Side-chain replacements in a nanobody directed at a Fusarium Kp4 domain

The target was a killer toxin Kp4 domain-containing protein from Fusarium, and the sequence studied may represent a single domain of it.

Target sequence: MHITAIFATALMAASNVAAGINCKGSVLCGQGTEPLSNLINYAGGLNDDRWYQNGQHIVCGGSLCAFLQNTGGLPGREIKRLLGELRNHGCKYCGSVPVFFPDDNNDGDHGILTANYVSNPNCQGVC

Starting nanobody (VHH) sequence: EVQLVESGGGVVQPGGSLRLSCAASGFTFSDHAMYWYRQAAGIERELIASIFTLGLERYVDSVKGRFTISRDNSENTMYLQMNSLRAEDTGLYYCASEPERFWSSDDFRTYWGQGTLVTVSS

Structure prediction before any mutation:
Amino acid sequence: MHITAIFATALMAASNVAAGINCKGSVLCGQGTEPLSNLINYAGGLNDDRWYQNGQHIVCGGSLCAFLQNTGGLPGREIKRLLGELRNHGCKYCGSVPVFFPDDNNDGDHGILTANYVSNPNCQGVC
Amino acid sequence: EVQLVESGGGVVQPGGSLRLSCAASGFTFSDHAMYWYRQAAGIERELIASIFTLGLERYVDSVKGRFTISRDNSENTMYLQMNSLRAEDTGLYYCASEPERFWSSDDFRTYWGQGTLVTVSS
């Protein structure tokens, strides 16, 4: 008596749904960089009403800097909120958070706040 | 398909010189930071030199003054000129590439070559 096990192998297309927070970054993350937790502590000194534009270094520790990519700019109060979300995710050095997290994780349309290795940091602490 | 192909490895006497090349294809070369790593037997790969898109070069102390990294964006090729070679420079030399600019985290990835062997015989 044969039991026919029919396994329908659903081909799960790898959907590249707009991701939430990730801890991706340069292979140089952790090399000459302070930990992300230091940047988040420095971020307490950000002016809530100051606006930052894409590519501006916001806070740096060694060669680790936080900055915006593909955004329309953000004020310091939003940057503090997003860095808090990045901390809560548990990244050690590098990582990215969509700027409309958690309500809209489409960072292709709205951009990210990222902490990543930079070869030429403009500042240390609050920029 | 992304490819990184190292060449120029070989056997050389201490004090000698070699020039390594890394030919790249499948991505916009001028947008990538480029790296040389080396791996001695039984040891993890170590970063030895970096060249960034605007031309900044960085070296680990053990090769500083002896090795020179360079790039030619028109030929999609990175180089490592190795002078005053020592026995401890023996190992597999890998090139690596990662974007220095990206729009989202999903665009970021690191590419690796297969390595070229350098042997400095005493």

Residues are numbered sequentially along each chain, not by an antibody convention. The target site comprised a loop running from Asn22 to Leu28, the strand residues Gln69 and Tyr117, and the nearby loop residues Asn70 and Ser119. The nanobody met this surface mainly through its three complementarity-determining regions, CDR1, CDR2 and CDR3. The structures and binding effects described here may be plausible, but all were computed rather than measured. Each variant was compared with the parent sequence, meaning the best design available at that point.

(1) F102V replaced a CDR3 phenylalanine that lay against target Gln69 and hydrogen bonded to it through the binder backbone. The variant showed a large loss of predicted affinity. No reliable model of the complex was obtained, and Phe102 was kept. Valine is shorter and branches close to the backbone, so it may have failed to cover Gln69 or to support the local loop shape.

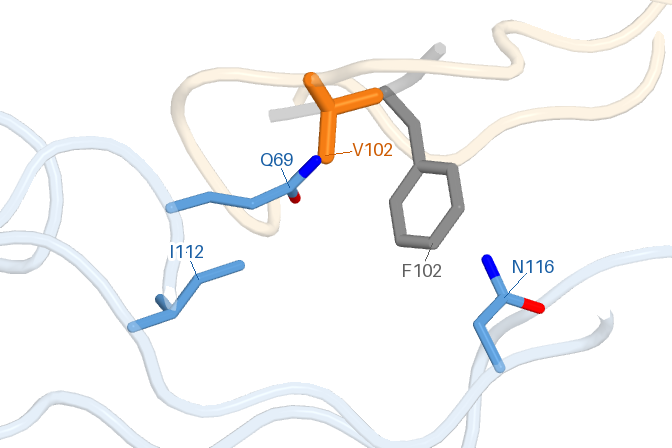
The F102V replacement, with the old side chain in gray, the new one in orange, and target Gln69, Ile112 and Asn116 in blue. Each close-up shows one of several predicted models, with close polar atoms joined by dashes; only those that persist from model to model count as bonds in the text.

(2) W103Y exchanged the next CDR3 residue, a tryptophan resting on target Asn70, for a smaller aromatic. For this variant, predicted binding to the target was lower. The nanobody could not be placed with confidence, and the parent sequence stood. In this version of the loop, the broad indole may have supplied contact that a single ring could not.

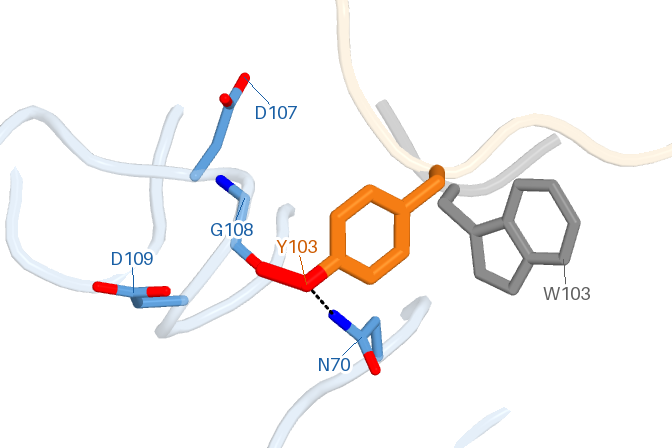
The W103Y replacement beside target Asn70, Asp107, Gly108 and Asp109.

(3) R58W altered a CDR2 arginine that hydrogen bonded to target Tyr117 and to the backbone of target Ser119. The replacement was notable for severely impairing modelled binding. It yielded no dependable complex and was set aside. Tryptophan has one donor fixed in a rigid ring, probably a poor substitute for a guanidinium group on a long, flexible chain.

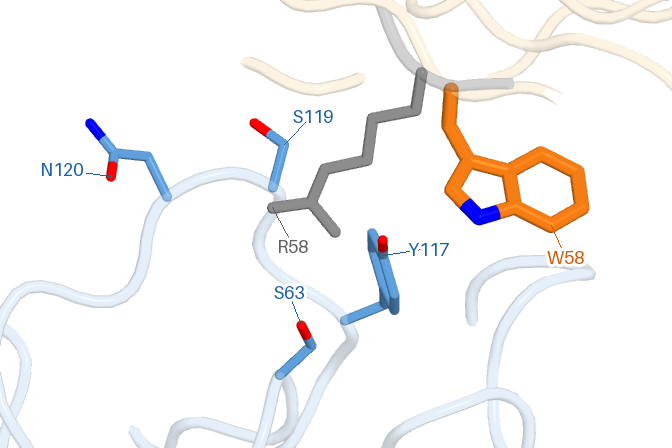
The R58W replacement with target Ser63, Tyr117, Ser119 and Asn120.

(4) E98T shortened a CDR3 glutamate that lay against target Ser26 and hydrogen bonded both to that residue and to the backbone of target Val27. A large loss of predicted affinity followed. The binding geometry was uncertain, and Glu98 was retained. A carboxylate can accept bonds from a hydroxyl and a backbone amide at once, an arrangement that threonine presumably could not reproduce.

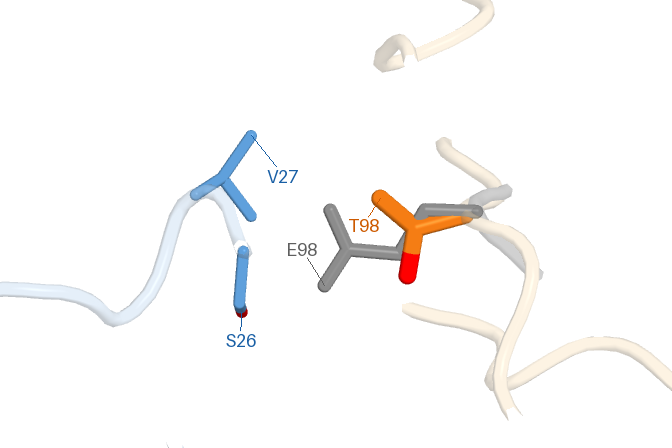
The E98T variant laid onto the parent pose, with target Ser26 and Val27.

(5) E100Q and F102S were introduced together in CDR3, where Glu100 only grazed target Ser119 and Phe102 made its packing contact and backbone hydrogen bond with target Gln69. For the pair, computed binding was much lower. No convincing complex emerged, and neither replacement was kept. A charge and an aromatic ring had been removed at once, so this variant could not apportion the loss between them.

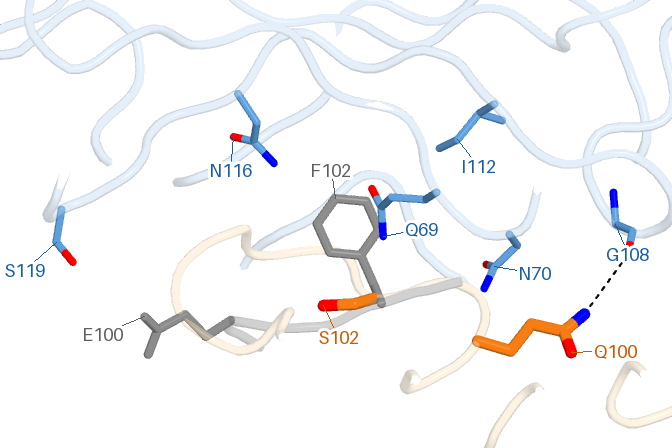
The E100Q and F102S replacements among target Gln69, Asn70, Gly108, Ile112, Asn116 and Ser119.

(6) R58V put a small, branched hydrophobe in place of the CDR2 arginine that bridged target Tyr117 and Ser119. The change greatly impaired predicted binding. The model gave no trustworthy orientation, and the parent sequence was unchanged. Since bulky tryptophan had also fared badly, the loss of arginine's polar, charged tip seemed a likelier explanation than side-chain volume.

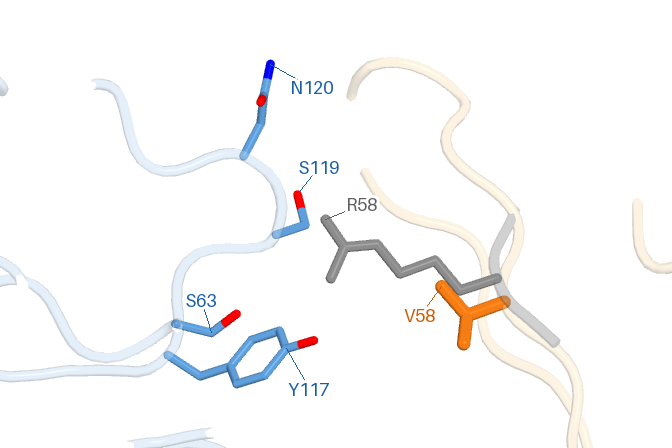
The R58V replacement near target Ser63, Tyr117, Ser119 and Asn120.

(7) E98N substituted a neutral amide for the binder carboxylate that engaged target Ser26 and the Val27 backbone. The variant showed a steep loss of predicted affinity. Its contacts could not be assigned reliably, and it was dropped. Asparagine can accept hydrogen bonds, but like threonine it is uncharged and shorter than glutamate, suggesting that this target loop required reach, negative charge or both.

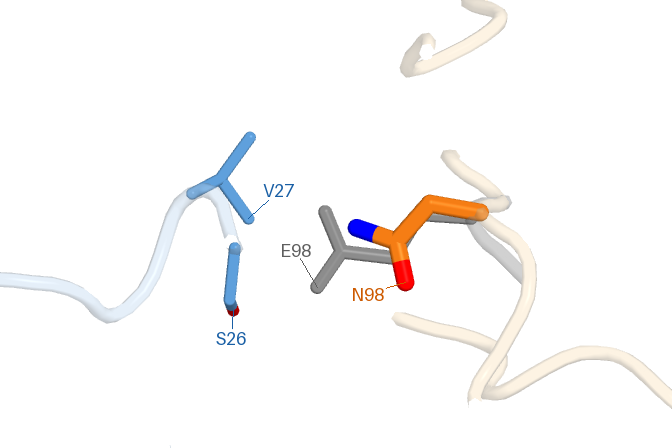
The E98N variant superimposed on the parent pose, beside target Ser26 and Val27.

(8) F108W enlarged a CDR3 aromatic that lay over target Gly25 and Ser26. For this variant, predicted binding held about steady. The indole preserved both contacts, extended to target Lys24 and Asn116, and hydrogen bonded to the Gly25 backbone. The site evidently had room for a larger ring, although the contacts did not explain why it brought no benefit. Phe108 remained in the parent sequence.

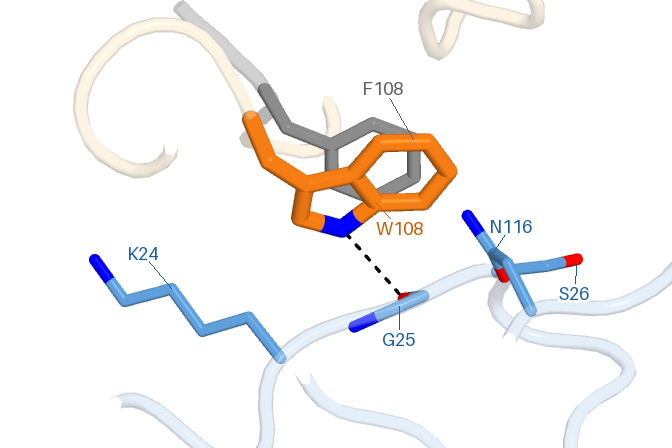
The F108W replacement with target Lys24, Gly25, Ser26 and Asn116.

(9) E100Q, now made alone, neutralized the CDR3 glutamate that had only marginal contact with target Ser119. The replacement merited attention because it sharply impaired modelled binding. No well-defined complex resulted, and Glu100 was kept. So slight a contact did not account for the effect; the charge may have mattered for loop conformation or longer-range attraction. E100Q could therefore have sufficed for the loss in variant 5, leaving the effect of F102S unresolved.

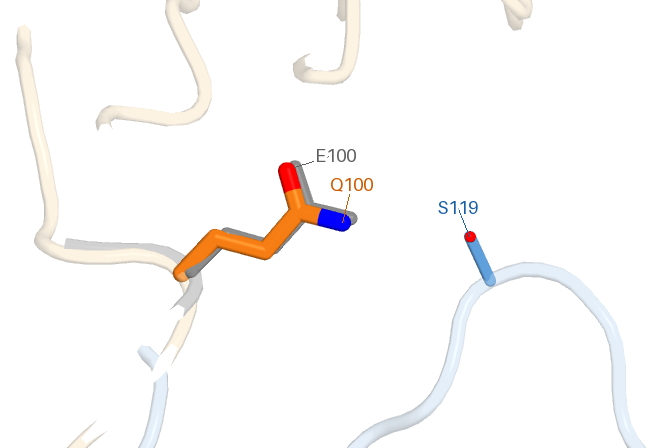
The E100Q variant laid onto the parent pose, with target Ser119.

(10) W103Y and S104Y changed adjacent CDR3 residues, of which Trp103 rested on target Asn70 and Ser104 scarcely reached target Asp107. The variant gave a gain in predicted affinity and became the parent sequence. Tyr104 hydrogen bonded to target Asn70 and lay against Asn70, Asp107 and Ile112, whereas Tyr103 only brushed target Gln69 and Ile112. Binder Glu100 gained a hydrogen bond to target Ser119, and the backbone bond to Gln69 passed from binder Phe102 to Arg101. Because W103Y alone had been unfavorable, the gain appeared to depend on Tyr104 taking over the Asn70 contact, though S104Y was not examined separately.

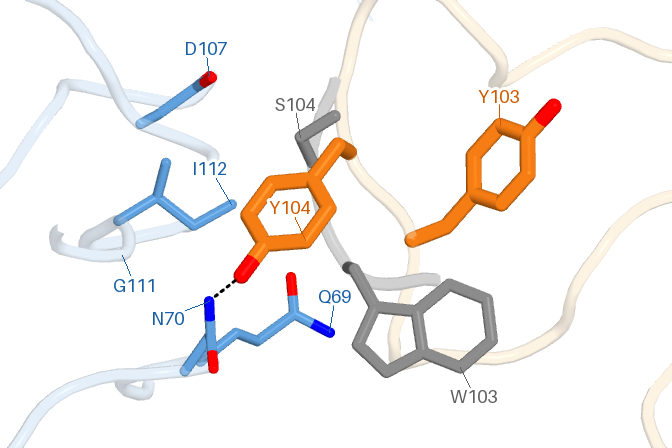
The W103Y and S104Y replacements among target Gln69, Asn70, Asp107, Gly111 and Ile112.

(11) Y35R replaced the CDR1 tyrosine that covered target Val27 and Leu28. For this variant, expected binding was far lower. The complex could not be modelled with confidence, and Tyr35 stayed. These two aliphatic target residues suit an aromatic face, and probably offered nothing to compensate for burying a positive charge.

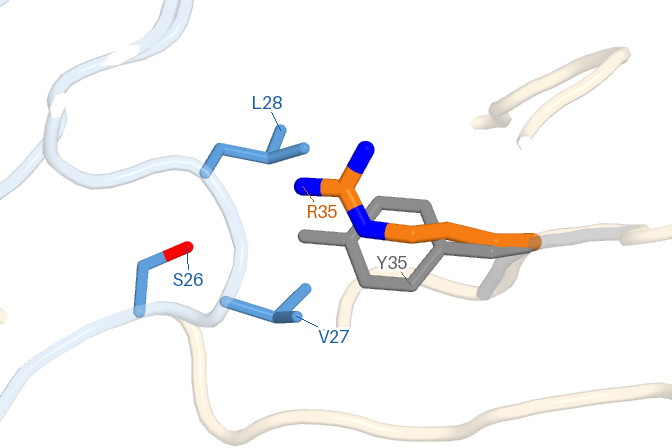
The Y35R variant superimposed on the parent pose, with target Ser26, Val27 and Leu28.

(12) D106W placed a large aromatic at a CDR3 position where aspartate had only skimmed target Lys24. The replacement was of interest because it improved predicted binding, and it was carried forward. The nanobody shifted on the target, and Trp106 settled against target Asp107 and Gly108. Binder Tyr103 gained a hydrogen bond to target Asn116, while Arg101 lost its backbone bond to target Gln69 and Tyr104 its packing against target Asp107. The added surface, and perhaps the removal of a negative charge near an acidic target residue, may have outweighed those losses.

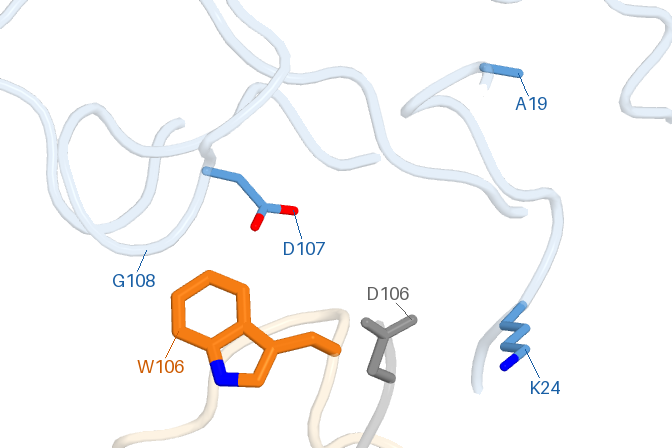
The D106W replacement with target Ala19, Lys24, Asp107 and Gly108.

(13) Y103Q altered the CDR3 tyrosine that now lay against target Gln69, bonded to it through the backbone, and hydrogen bonded to target Asn116. The variant showed a loss of predicted affinity and was not adopted. Glutamine preserved both hydrogen bonds but not the packing against Gln69. The ring thus seemed to contribute something beyond the polar contacts, whether buried surface or rigidity.

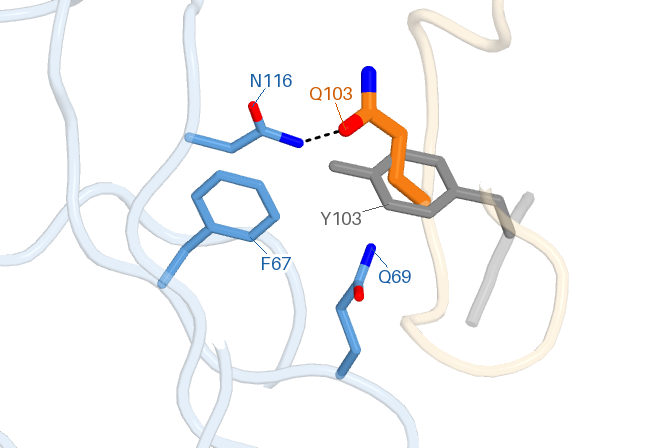
The Y103Q replacement beside target Phe67, Gln69 and Asn116.

(14) R58L introduced leucine in CDR2, where arginine still hydrogen bonded to target Tyr117 and the Ser119 backbone. For R58L, computed binding was much lower. No credible binding geometry was found, and Arg58 was retained. Leucine resembles the aliphatic stem of arginine but lacks its donors and charge, which again pointed to the guanidinium group, even with CDR3 remodelled.

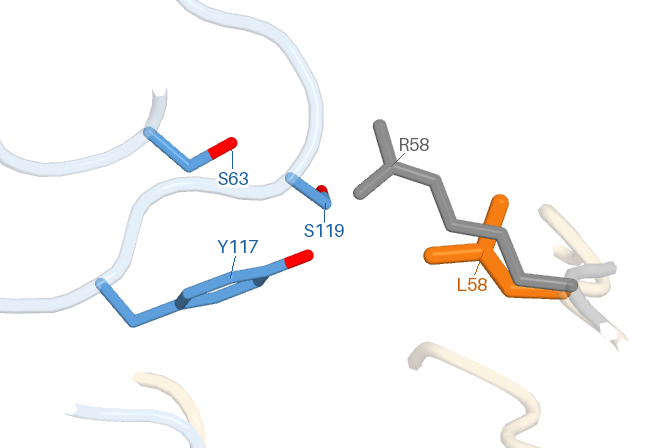
The R58L replacement near target Ser63, Tyr117 and Ser119.

(15) S105G removed the side chain of a CDR3 serine that had bonded to target Asn22 in the starting design and now hydrogen bonded to target Asp107. The replacement was notable for greatly improving predicted binding, and it entered the parent sequence. The Gly105 backbone hydrogen bonded to target Gln69, and the neighboring Trp106 backbone gained a bond to target Lys24. Glycine takes up little room and permits unusual backbone angles, so it probably let the loop settle more closely against the target.

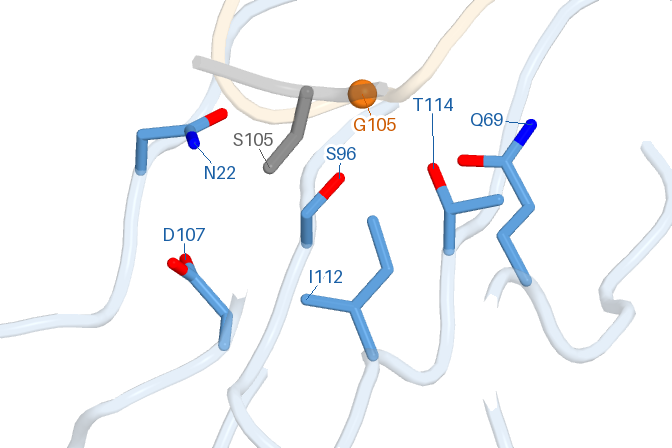
The S105G replacement among target Asn22, Gln69, Ser96, Asp107, Ile112 and Thr114.

(16) G105Y put an aromatic side chain on the CDR3 residue whose backbone bonded to target Gln69. The result was a large loss of predicted affinity, and Gly105 was kept. Tyr105 lay against Gln69 without forming that bond. Binder Tyr103 also lost its bond to target Asn116, and Trp106 lost both its backbone bond to target Lys24 and its contact with target Gly108. Together with the serine result, this suggested that a side chain here hindered the seating of the surrounding loop.

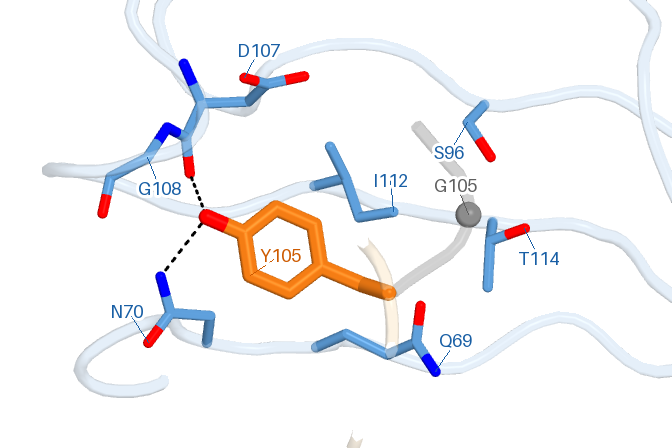
The G105Y replacement with target residues including Gln69, Asn70, Asp107 and Gly108.

The best design overall was variant 15, which carried W103Y, S104Y, S105G and D106W. Its predicted binding was far stronger than that of the starting nanobody, and its interface was modelled with confidence.

Final nanobody sequence: EVQLVESGGGVVQPGGSLRLSCAASGFTFSDHAMYWYRQAAGIERELIASIFTLGLERYVDSVKGRFTISRDNSENTMYLQMNSLRAEDTGLYYCASEPERFYYGWDFRTYWGQGTLVTVSS

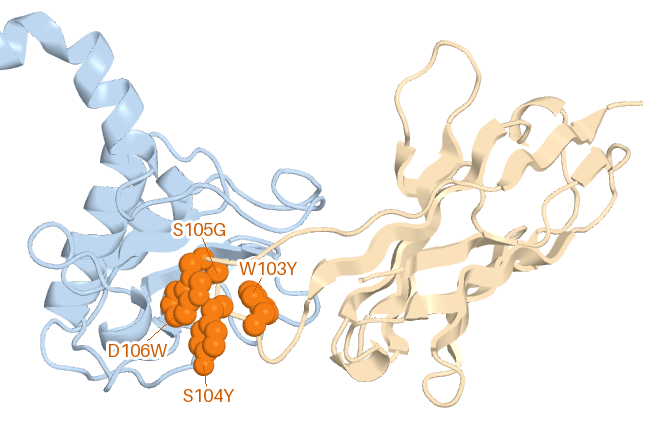
The whole final complex, with the target in pale blue, the binder in pale orange, and side chains that differ from the start as orange spheres.

The predictions favored a binder with long, charged side chains at three positions: Arg58 for target Tyr117, Glu98 for target Ser26 and the Val27 backbone, and Glu100 for target Ser119. They also favored an aromatic Tyr35 over the hydrophobic target pair Val27 and Leu28, a patch further covered by binder Tyr37, Phe52 and Thr110, which were not varied. At binder position 108, phenylalanine and tryptophan served about equally over target Gly25 and Ser26.

In the middle of CDR3, the preferred arrangement was three aromatics around a glycine. Tyr103 engaged target Gln69 and Asn116, Tyr104 covered target Gln69 and Asn70, and Trp106 spread across target Asn70, Asp107, Gly108 and Ile112, while Gly105 apparently allowed the backbone to bond to the target directly. The predictions argued against shortening or neutralizing the three charged residues, placing a positive charge at position 35, removing the rings at 102 or 103, and adding a side chain at 105.